Interviewer: What surface of the target does the binder cover?

Designer: The target is a bacterial nucleotidyltransferase family protein. The binder, a 94-residue minibinder, lies along an exposed strand edge and reaches across neighbouring loops to the ends of nearby helices. All structures here are computed, and every gain or loss of binding reflects a model's assessment of the interface, not a measurement.

Interviewer: The target sequence is: MNLNADLKEFLGLLNSRGVDYVIVGAHCLAFHGRPRYTGDLDILISPTPDNAAKIAKLVVAFGFEEVSEEDFLERDQLIQLGRAPYRIDLLTGLLGVETKEALATKVHATLEDIPVPMLSKRLLIKNKAAVGRPQDLADLETLKDQ

The binder starts as: MKRLSPEELAEKLLEDEEFVEKFRELVDEYLATPVTRYKDLKKVLKYFRDYVEEKYGPVSADDFKEAFDLAMRVFIPDYSGISENAFALFYMNN

This is the structural model for those sequences.
């Protein structure tokens, strides 16, 4: 798996600025299941005032000036930075999973030698079950067989 | 009555001048800034879903996602597809 330089920089900023986050989505599935290529980065963030201030400042510093703290305080929010083929998705919620629990049960991992927190396998399974599309149920069964 | 595959559905929609005109407008708004909020993505997804369901009836979530991604690739050739979590947020709330 090969992250581009911008994605690596963003992860570095998340870490150096102390943002409370966890990796979800395809990278998390690859970590717990079978490695798969993915260009997108999906990040669940804590929607607290302190964390929202940190992430809004970080996103502006990264070059995306049209965000504010209010964007990261909304329930069930998605903010997409950039375009295909490499996009960063910032989420404030994940279906079937309590955000507070997700952030309290992080699994330590790396993406191309960058330390990152991952959503736990148990909560990834819970998320897949809650979404419940055929692909999600297939992914869920793969995770359970490990 | 046979259900259309996602490929067949995307092809029919892309031959439909009314659909293409409006879908392009919404996609152009989506592309106007490098920052997209859920409400902007929702406009494009909701139009697609409403149009498809009106013309062709209900489709499964997986077929909808695949047809949507195929249609988007016509307007954004290197479009990697909507993220699974973003799509789930839309589909479960709408």
């Amino acid at each position: 798996m090969n992250l581009n330089a911008d994605l690596k920089e963003f992860l570095g900023l998340l870490n150096s600025r102390g943002v409370d986050y966890v990796i979800v989505g395809a990278h998390c599935l690859a970590f717990h299941g079978r490695p798969r290529y993915t260009g997108d980065l999906d990040i669940l963030i804590s929607p607290t005032p302190d964390n929202a201030a940190k992430i809004a400042k970080l996103v502006v510093a990264f070059g995306f000036e049209e965000v504010s703290e209010e964007d990261f305080l909304e329930r069930d929010q998605l903010i997409q930075l950039g375009r295909a083929p490499y996009r960063i998705d910032l989420l404030t919620g994940l279906l079937g999973v309590e955000t507070k629990e997700a952030l309290a049960t992080k699994v330590h991992a790396t993406l191309e030698d960058i330390p990152v927190p991952m959503l736990s396998k148990r909560l990834l399974i819970k998320n897949k079950a809650a979404v419940g599309r055929p692909q999600d149920l297939a992914d869920l069964e793969t995770l359970k067989d490990q | 009555m046979k259900r259309l595959s996602p490929e067949e559905l995307a092809e029919k929609l892309l031959e439909d001048e009314e659909f293409v005109e409006k879908f392009r407008e919404l996609v152009d708004e989506y592309l106007a800034t490098p920052v997209t909020r859920y409400k902007d993505l929702k406009k494009v997804l909701k139009y697609f879903r409403d149009y498809v369901e009106e013309k062709y009836g209900p489709v499964s979530a997986d077929d909808f996602k695949e047809a949507f991604d195929l249609a988007m690739r016509v307007f954004i050739p290197d479009y990697s597809g909507i993220s699974e979590n973003a799509f789930a947020l839309f589909y479960m709330n709408n």

Is the binder's Arg37Ser variant a weaker or stronger partner for the target?

Designer: Far weaker, the prediction says. Arg37 sits on the binder's short strand, where it forms a salt bridge with target Asp71, hydrogen-bonds to the backbone of Glu66 and rests against Ile79. With serine, the model cannot place the binder reliably. A short, neutral side chain presumably cannot reach or replace those interactions. The starting sequence remains the working design.

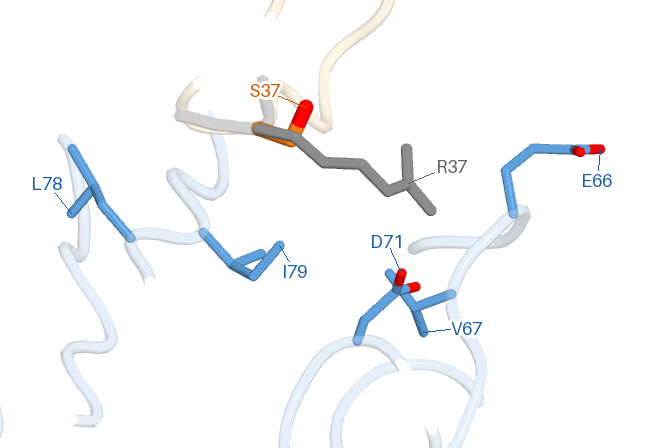
Arg37Ser near target Glu66, Asp71 and Ile79, with the old side chain gray, the new one orange and target residues blue. Dashes in these pictures mark polar contacts in a single prediction; the text follows the consensus of the predictions, so the two can differ.

Interviewer: Do Asp78Tyr and Ile82Val together improve the fit?

Designer: No, predicted binding worsens. Both lie in a binder loop, with Asp78 grazing target Ala84 and Ile82 grazing target Arg87. The variant has no dependable binding arrangement, which such faint contacts don't explain. The loop's shape may be disturbed, but neither change can be singled out, and both are dropped.

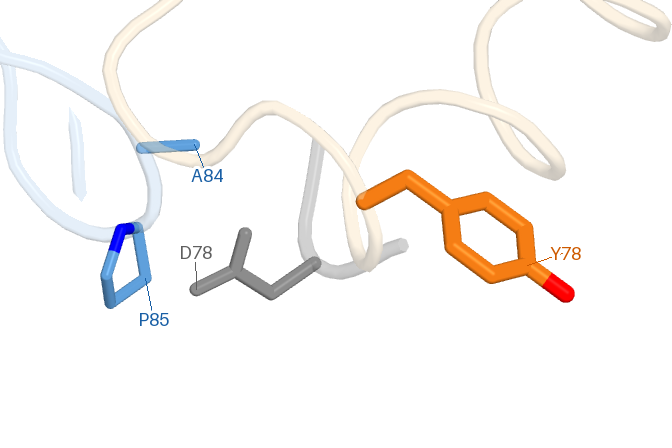
Asp78Tyr beside target Ala84 and Pro85, with the variant laid onto the earlier design's pose.

Interviewer: Imagine the working design with Tyr38Trp and Phe87Glu. How would its affinity compare?

Designer: It is predicted to be comparable. Just after the binder's strand, tryptophan keeps Tyr38's backbone hydrogen bond and side-chain contact with target Leu78. In the binder's last helix, Glu87 replaces phenylalanine's packing against target Arg133 with a salt bridge. An exposed charge pair has to compete with water, so that may be an even trade. Neither change is kept.

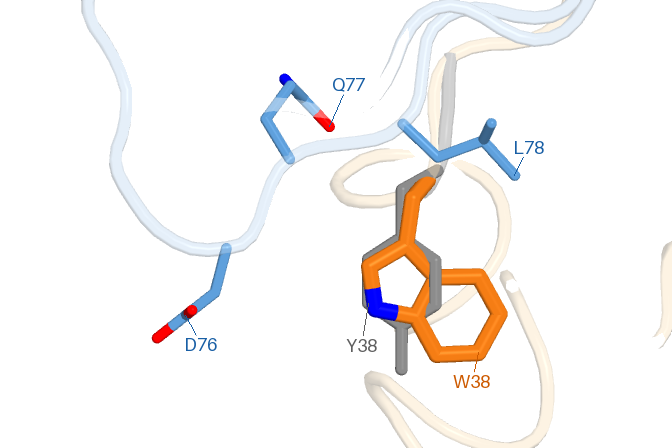
Tyr38Trp beside target Asp76, Gln77 and Leu78.

Interviewer: True or false: Ala88Tyr would cost the binder some binding.

Designer: True, binding is lost in the prediction. Ala88, in the last helix, sits against target Val131. Tyrosine touches both Val131 and Arg133, so the extra contact doesn't account for the loss. Possibly the small methyl group lets the helix settle closer than a ring does. Alanine stays.

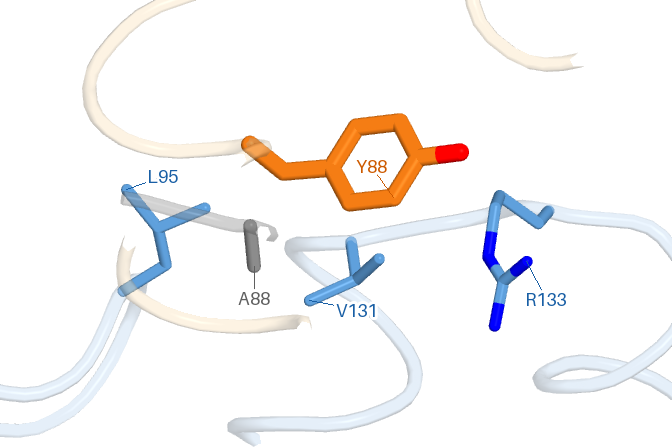
Ala88Tyr among target Leu95, Val131 and Arg133.

Interviewer: Does Met92Tyr make a weaker or stronger partner?

Designer: Apparently neither, as modelled. Met92, a turn further along that helix, leans on target Leu95. Tyrosine preserves that contact, reaches target Val131 and hydrogen-bonds to its backbone. There seems to be room for a ring near the binder's end, but no clear reward, so methionine remains.

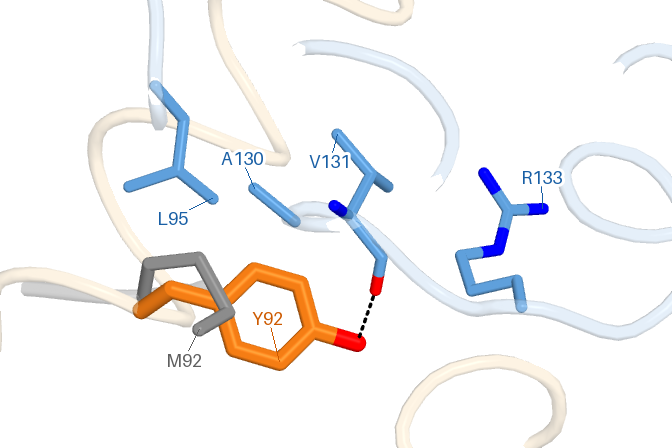
Met92Tyr near target Leu95, Ala130, Val131 and Arg133.

Interviewer: Is the interface improved by Arg37Trp with Asp62Lys?

Designer: No, predicted binding falls sharply, and no trustworthy complex emerges. Tryptophan lacks the charge that pairs Arg37 with target Asp71. Asp62, on a binder helix, touches target Pro134, and a lysine there would bring positive charge near target Arg133. Either could hurt, though serine has already shown position 37 to be sensitive. The pair is discarded.

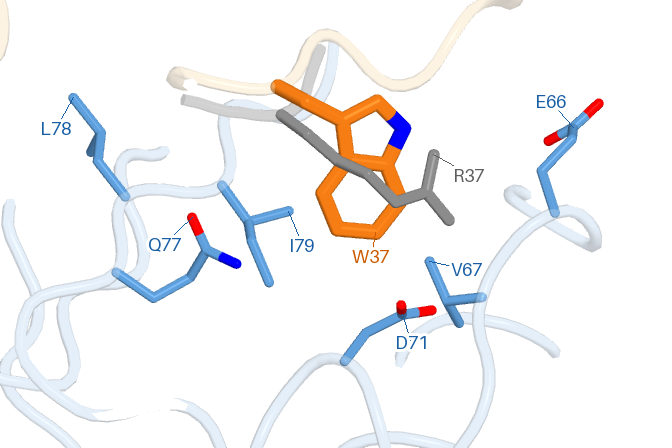
Arg37Trp near target Glu66, Asp71 and Ile79.

Interviewer: Suppose the only difference is Leu31Met. What happens to affinity?

Designer: The computed affinity is roughly unchanged. Leu31, in the binder helix preceding the strand, lies against target Arg83. Methionine does likewise and adds a hydrogen bond through its backbone. The two similarly sized, oily side chains seem interchangeable here, and the working design keeps leucine.

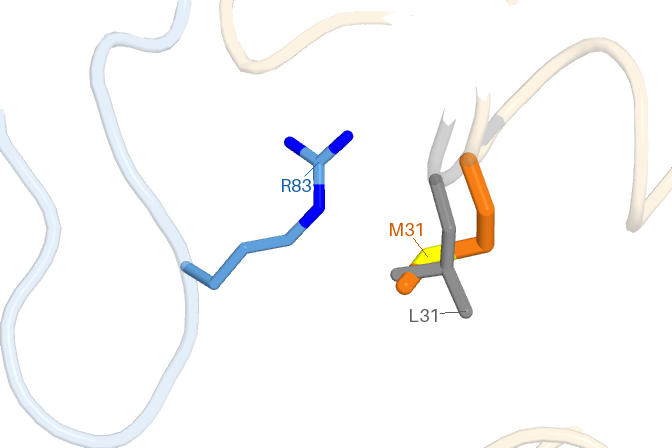
Leu31Met beside target Arg83.

Interviewer: True or false: Thr36Tyr with Arg37Gly would give up some binding.

Designer: True, according to the prediction. Binder Thr36 pairs backbone to backbone with target Gln80, while Arg37 holds target Asp71. Once both are replaced, the binder's placement becomes uncertain. Glycine removes the charge and may loosen the strand, a plausible cause, although tyrosine's share is unknown. Neither goes forward.

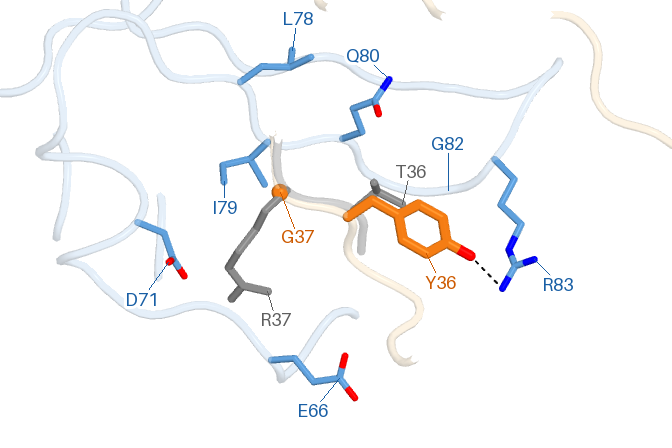
Thr36Tyr and Arg37Gly near target Glu66, Asp71, Ile79 and Gln80.

Interviewer: Is the Asn85Ala variant weaker or stronger?

Designer: Neither, it appears from the model. Asn85, early in the binder's last helix, touches target Leu91, and alanine does too. The amide seems to contribute little in this design, but removing it gains nothing, so asparagine stays.

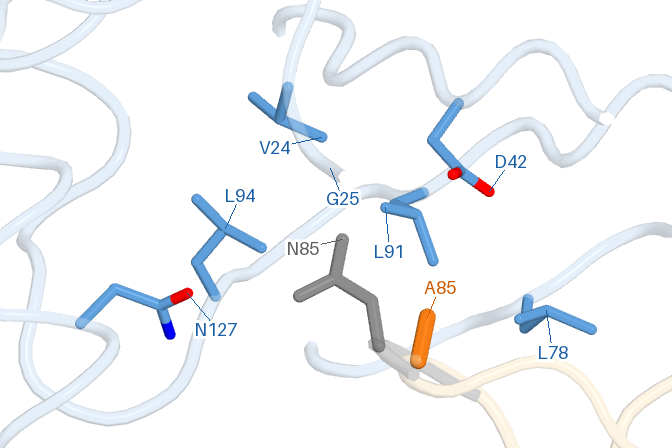
Asn85Ala near target Asp42, Leu91, Leu94 and Asn127.

Interviewer: Do Glu84Leu and Leu89Met improve complementarity?

Designer: No, predicted binding is essentially unchanged. Both are in the last helix. Glu84 forms a salt bridge with target Arg133 but sits near the like-charged Asp136, and leucine gives up both attraction and repulsion. Leu89 only brushes target Asp76 and Leu78, whereas methionine settles against Asp76 and Gln77. Binder Asp62 also picks up a salt bridge with target Arg133. These effects may cancel, and the pair is left behind.

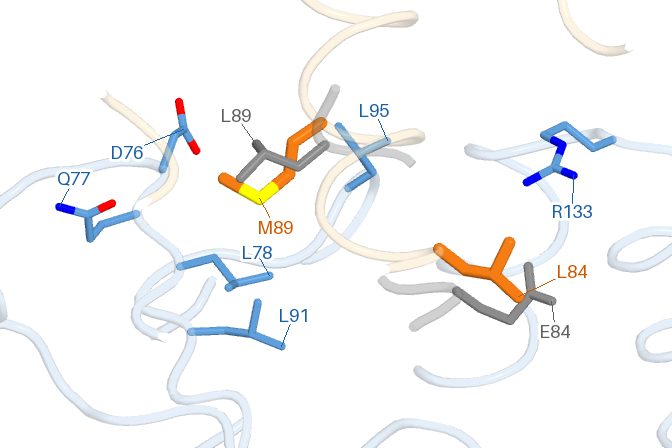
Leu89Met and Glu84Leu near target Asp76, Gln77, Leu78 and Arg133.

Interviewer: Picture a version with Thr36Ile and Ser80Pro. How does its affinity compare?

Designer: Its predicted affinity is much higher. Ile36 keeps threonine's backbone pairing with target Gln80, and its branched side chain suits a strand. In the binder's loop, Ser80 only skims target Asp40, Ala84, Pro85 and Arg87, while proline rests firmly against Arg87. Binder Tyr91 also gains contact with target Arg133. Proline may stiffen the loop in a useful shape, but the credit cannot be divided. Both changes enter the working design.

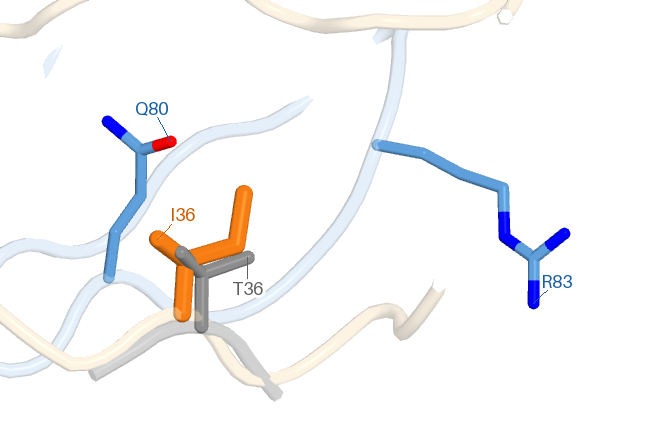
Thr36Ile beside target Gln80 and Arg83.

Interviewer: True or false: Pro34Val with Asp78Glu would cost binding.

Designer: True, the model expects a loss. At the entrance to the binder's strand, valine retains Pro34's contact with target Phe64 and its backbone bond to Gly82. Glu78, like the aspartate, scarcely meets target Ala84, which binder Pro80 now contacts. These contacts leave the decline unexplained, though losing a rigid proline could matter. Both changes are set aside.

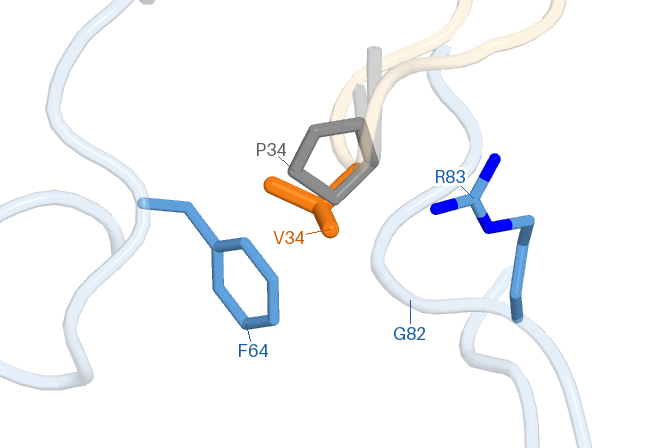
Pro34Val near target Phe64, Gly82 and Arg83.

Interviewer: Does Arg37Lys give a weaker or stronger partner?

Designer: Stronger, the prediction indicates. Lysine keeps the salt bridge with target Asp71 and the hydrogen bond to Glu66's backbone. It also packs against target Asp71 and Ile79, which arginine does not do in the working design. Binder Tyr91 and Met92 lose contacts with target Arg133 and Val131, respectively, yet the balance is favorable. The site seems to want a long, positive side chain, with the slimmer lysine fitting more snugly. Lys37 is carried forward.

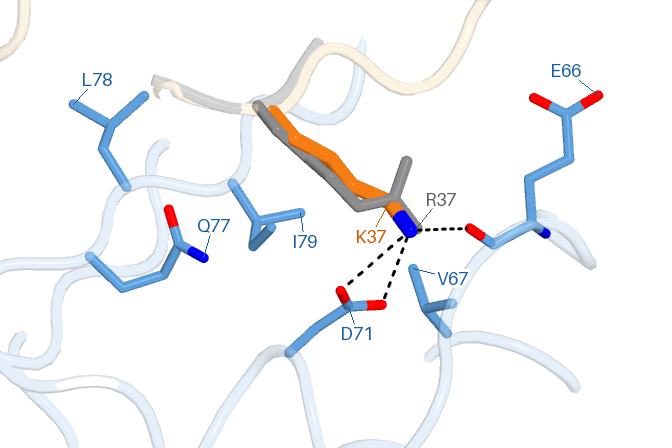
Arg37Lys among target Glu66, Asp71 and Ile79.

Interviewer: Does Gly81Tyr improve the match to the target?

Designer: No, modelled binding worsens. Gly81, in the binder's loop, hydrogen-bonds through its backbone to target Arg87. Tyrosine keeps that bond and adds one to target Gln80. However, binder Ser83 now meets Gln80 through its backbone instead of its side chain, and Lys37 loses contact with target Ile79. The loop may need glycine's flexibility or small size, and glycine stays.

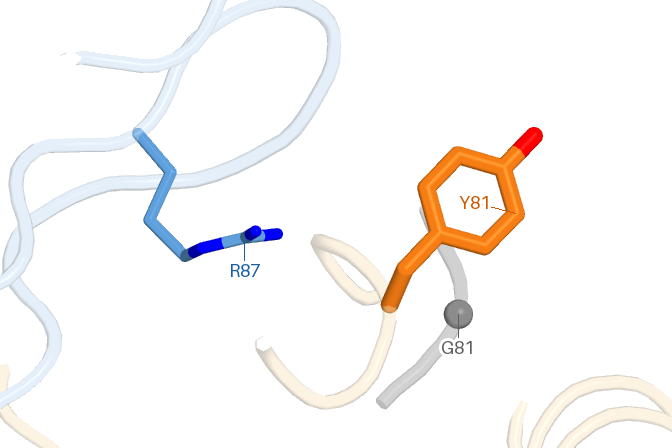
Gly81Tyr beside target Arg87.

Interviewer: Imagine adding Tyr38His and Ala86Phe. Where would affinity stand?

Designer: Far lower, by prediction. His38 keeps tyrosine's contacts with target Leu78. Ala86, in the binder's last helix, also touches Leu78, but phenylalanine finds no lasting contact. The whole binder shifts. Its Tyr30 and Thr33 gain bonds to target Arg87, while Gly81 loses its bond to that residue, Ser83 lets go of target Asp89, and Lys37 leaves target Ile79. Crowding by phenylalanine is a reasonable guess, but histidine may contribute. Neither is retained.

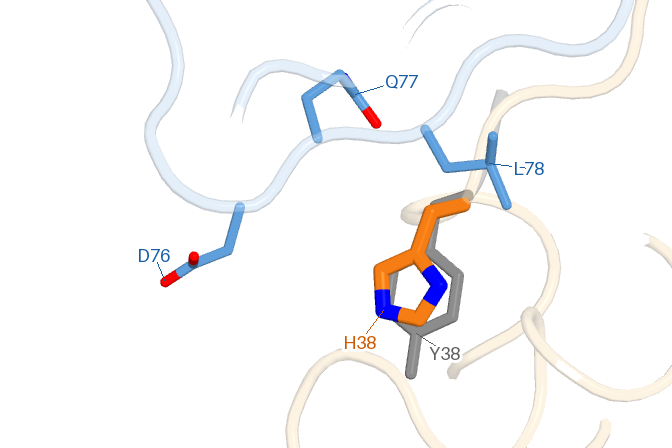
Tyr38His beside target Asp76, Gln77 and Leu78.

Interviewer: True or false: Ser83Asn would cost some binding.

Designer: False; it gains predicted binding. Ser83, just before the binder's last helix, hydrogen-bonds to target Gln80 and Asp89. Asparagine gives up Gln80 but bonds to both Asp42 and Asp89, and lies against Leu78. Binder Asn85 loses its bonds to those aspartates and its contact with target Leu91, while binder Tyr38 gains a backbone bond to target Gln77. The longer amide probably serves the two acidic groups better than a hydroxyl can. It joins the working design.

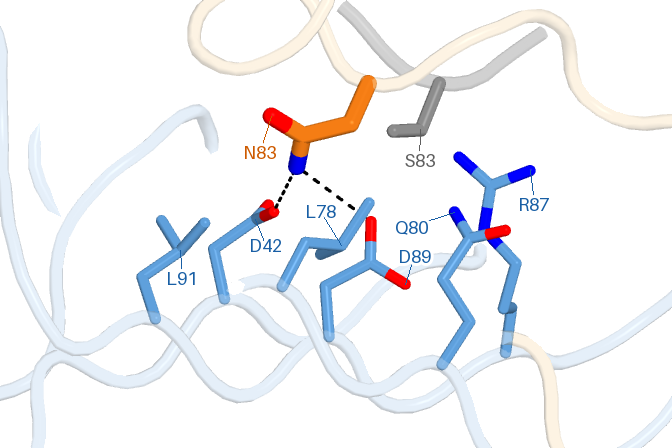
Ser83Asn among target Asp42, Leu78, Gln80 and Asp89.

Interviewer: Which design comes out best overall?

Designer: The one carrying Thr36Ile, Arg37Lys, Ser80Pro and Ser83Asn. It is predicted to bind far better than the start, with a confidently modelled interface.

Its sequence is: MKRLSPEELAEKLLEDEEFVEKFRELVDEYLATPVIKYKDLKKVLKYFRDYVEEKYGPVSADDFKEAFDLAMRVFIPDYPGINENAFALFYMNN

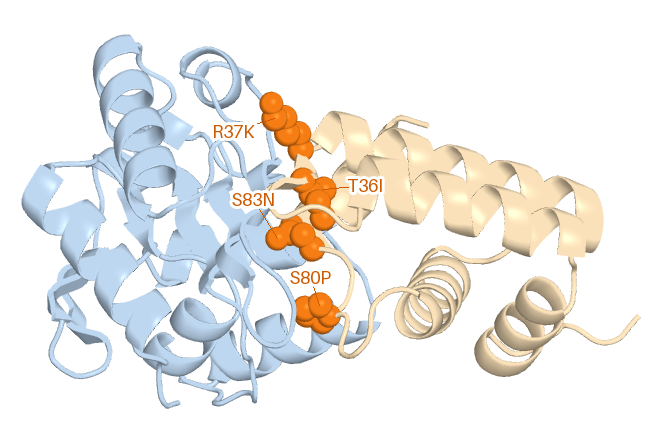
The final complex, with the target pale blue, the binder pale orange and the side chains that differ from the start as orange spheres.

Interviewer: What does this target want from a binder?

Designer: The predictions favor a binder segment, residues 34 to 38, whose backbone pairs with target Gly82, Gln80 and Leu78, with Pro34 and Val35 covering target Phe64. Position 37 needs a long, positive side chain for target Asp71, preferably lysine. Every variant lacking that charge fares worse.

In the binder's loop, they favor Pro80 against target Arg87, a gain seen only together with Ile36. They also favor glycine at 81 and an amide at 83 linking target Asp42 and Asp89.

Binder Asp62 and Glu84 pair with target Arg133 in the final model, although position 84 appears negotiable, as do 31, 85 and 92. A small residue suits position 88, against target Val131. The predictions discourage bulky rings at 81 and 88, and possibly at 86, and an added contact alone is no promise of better predicted binding.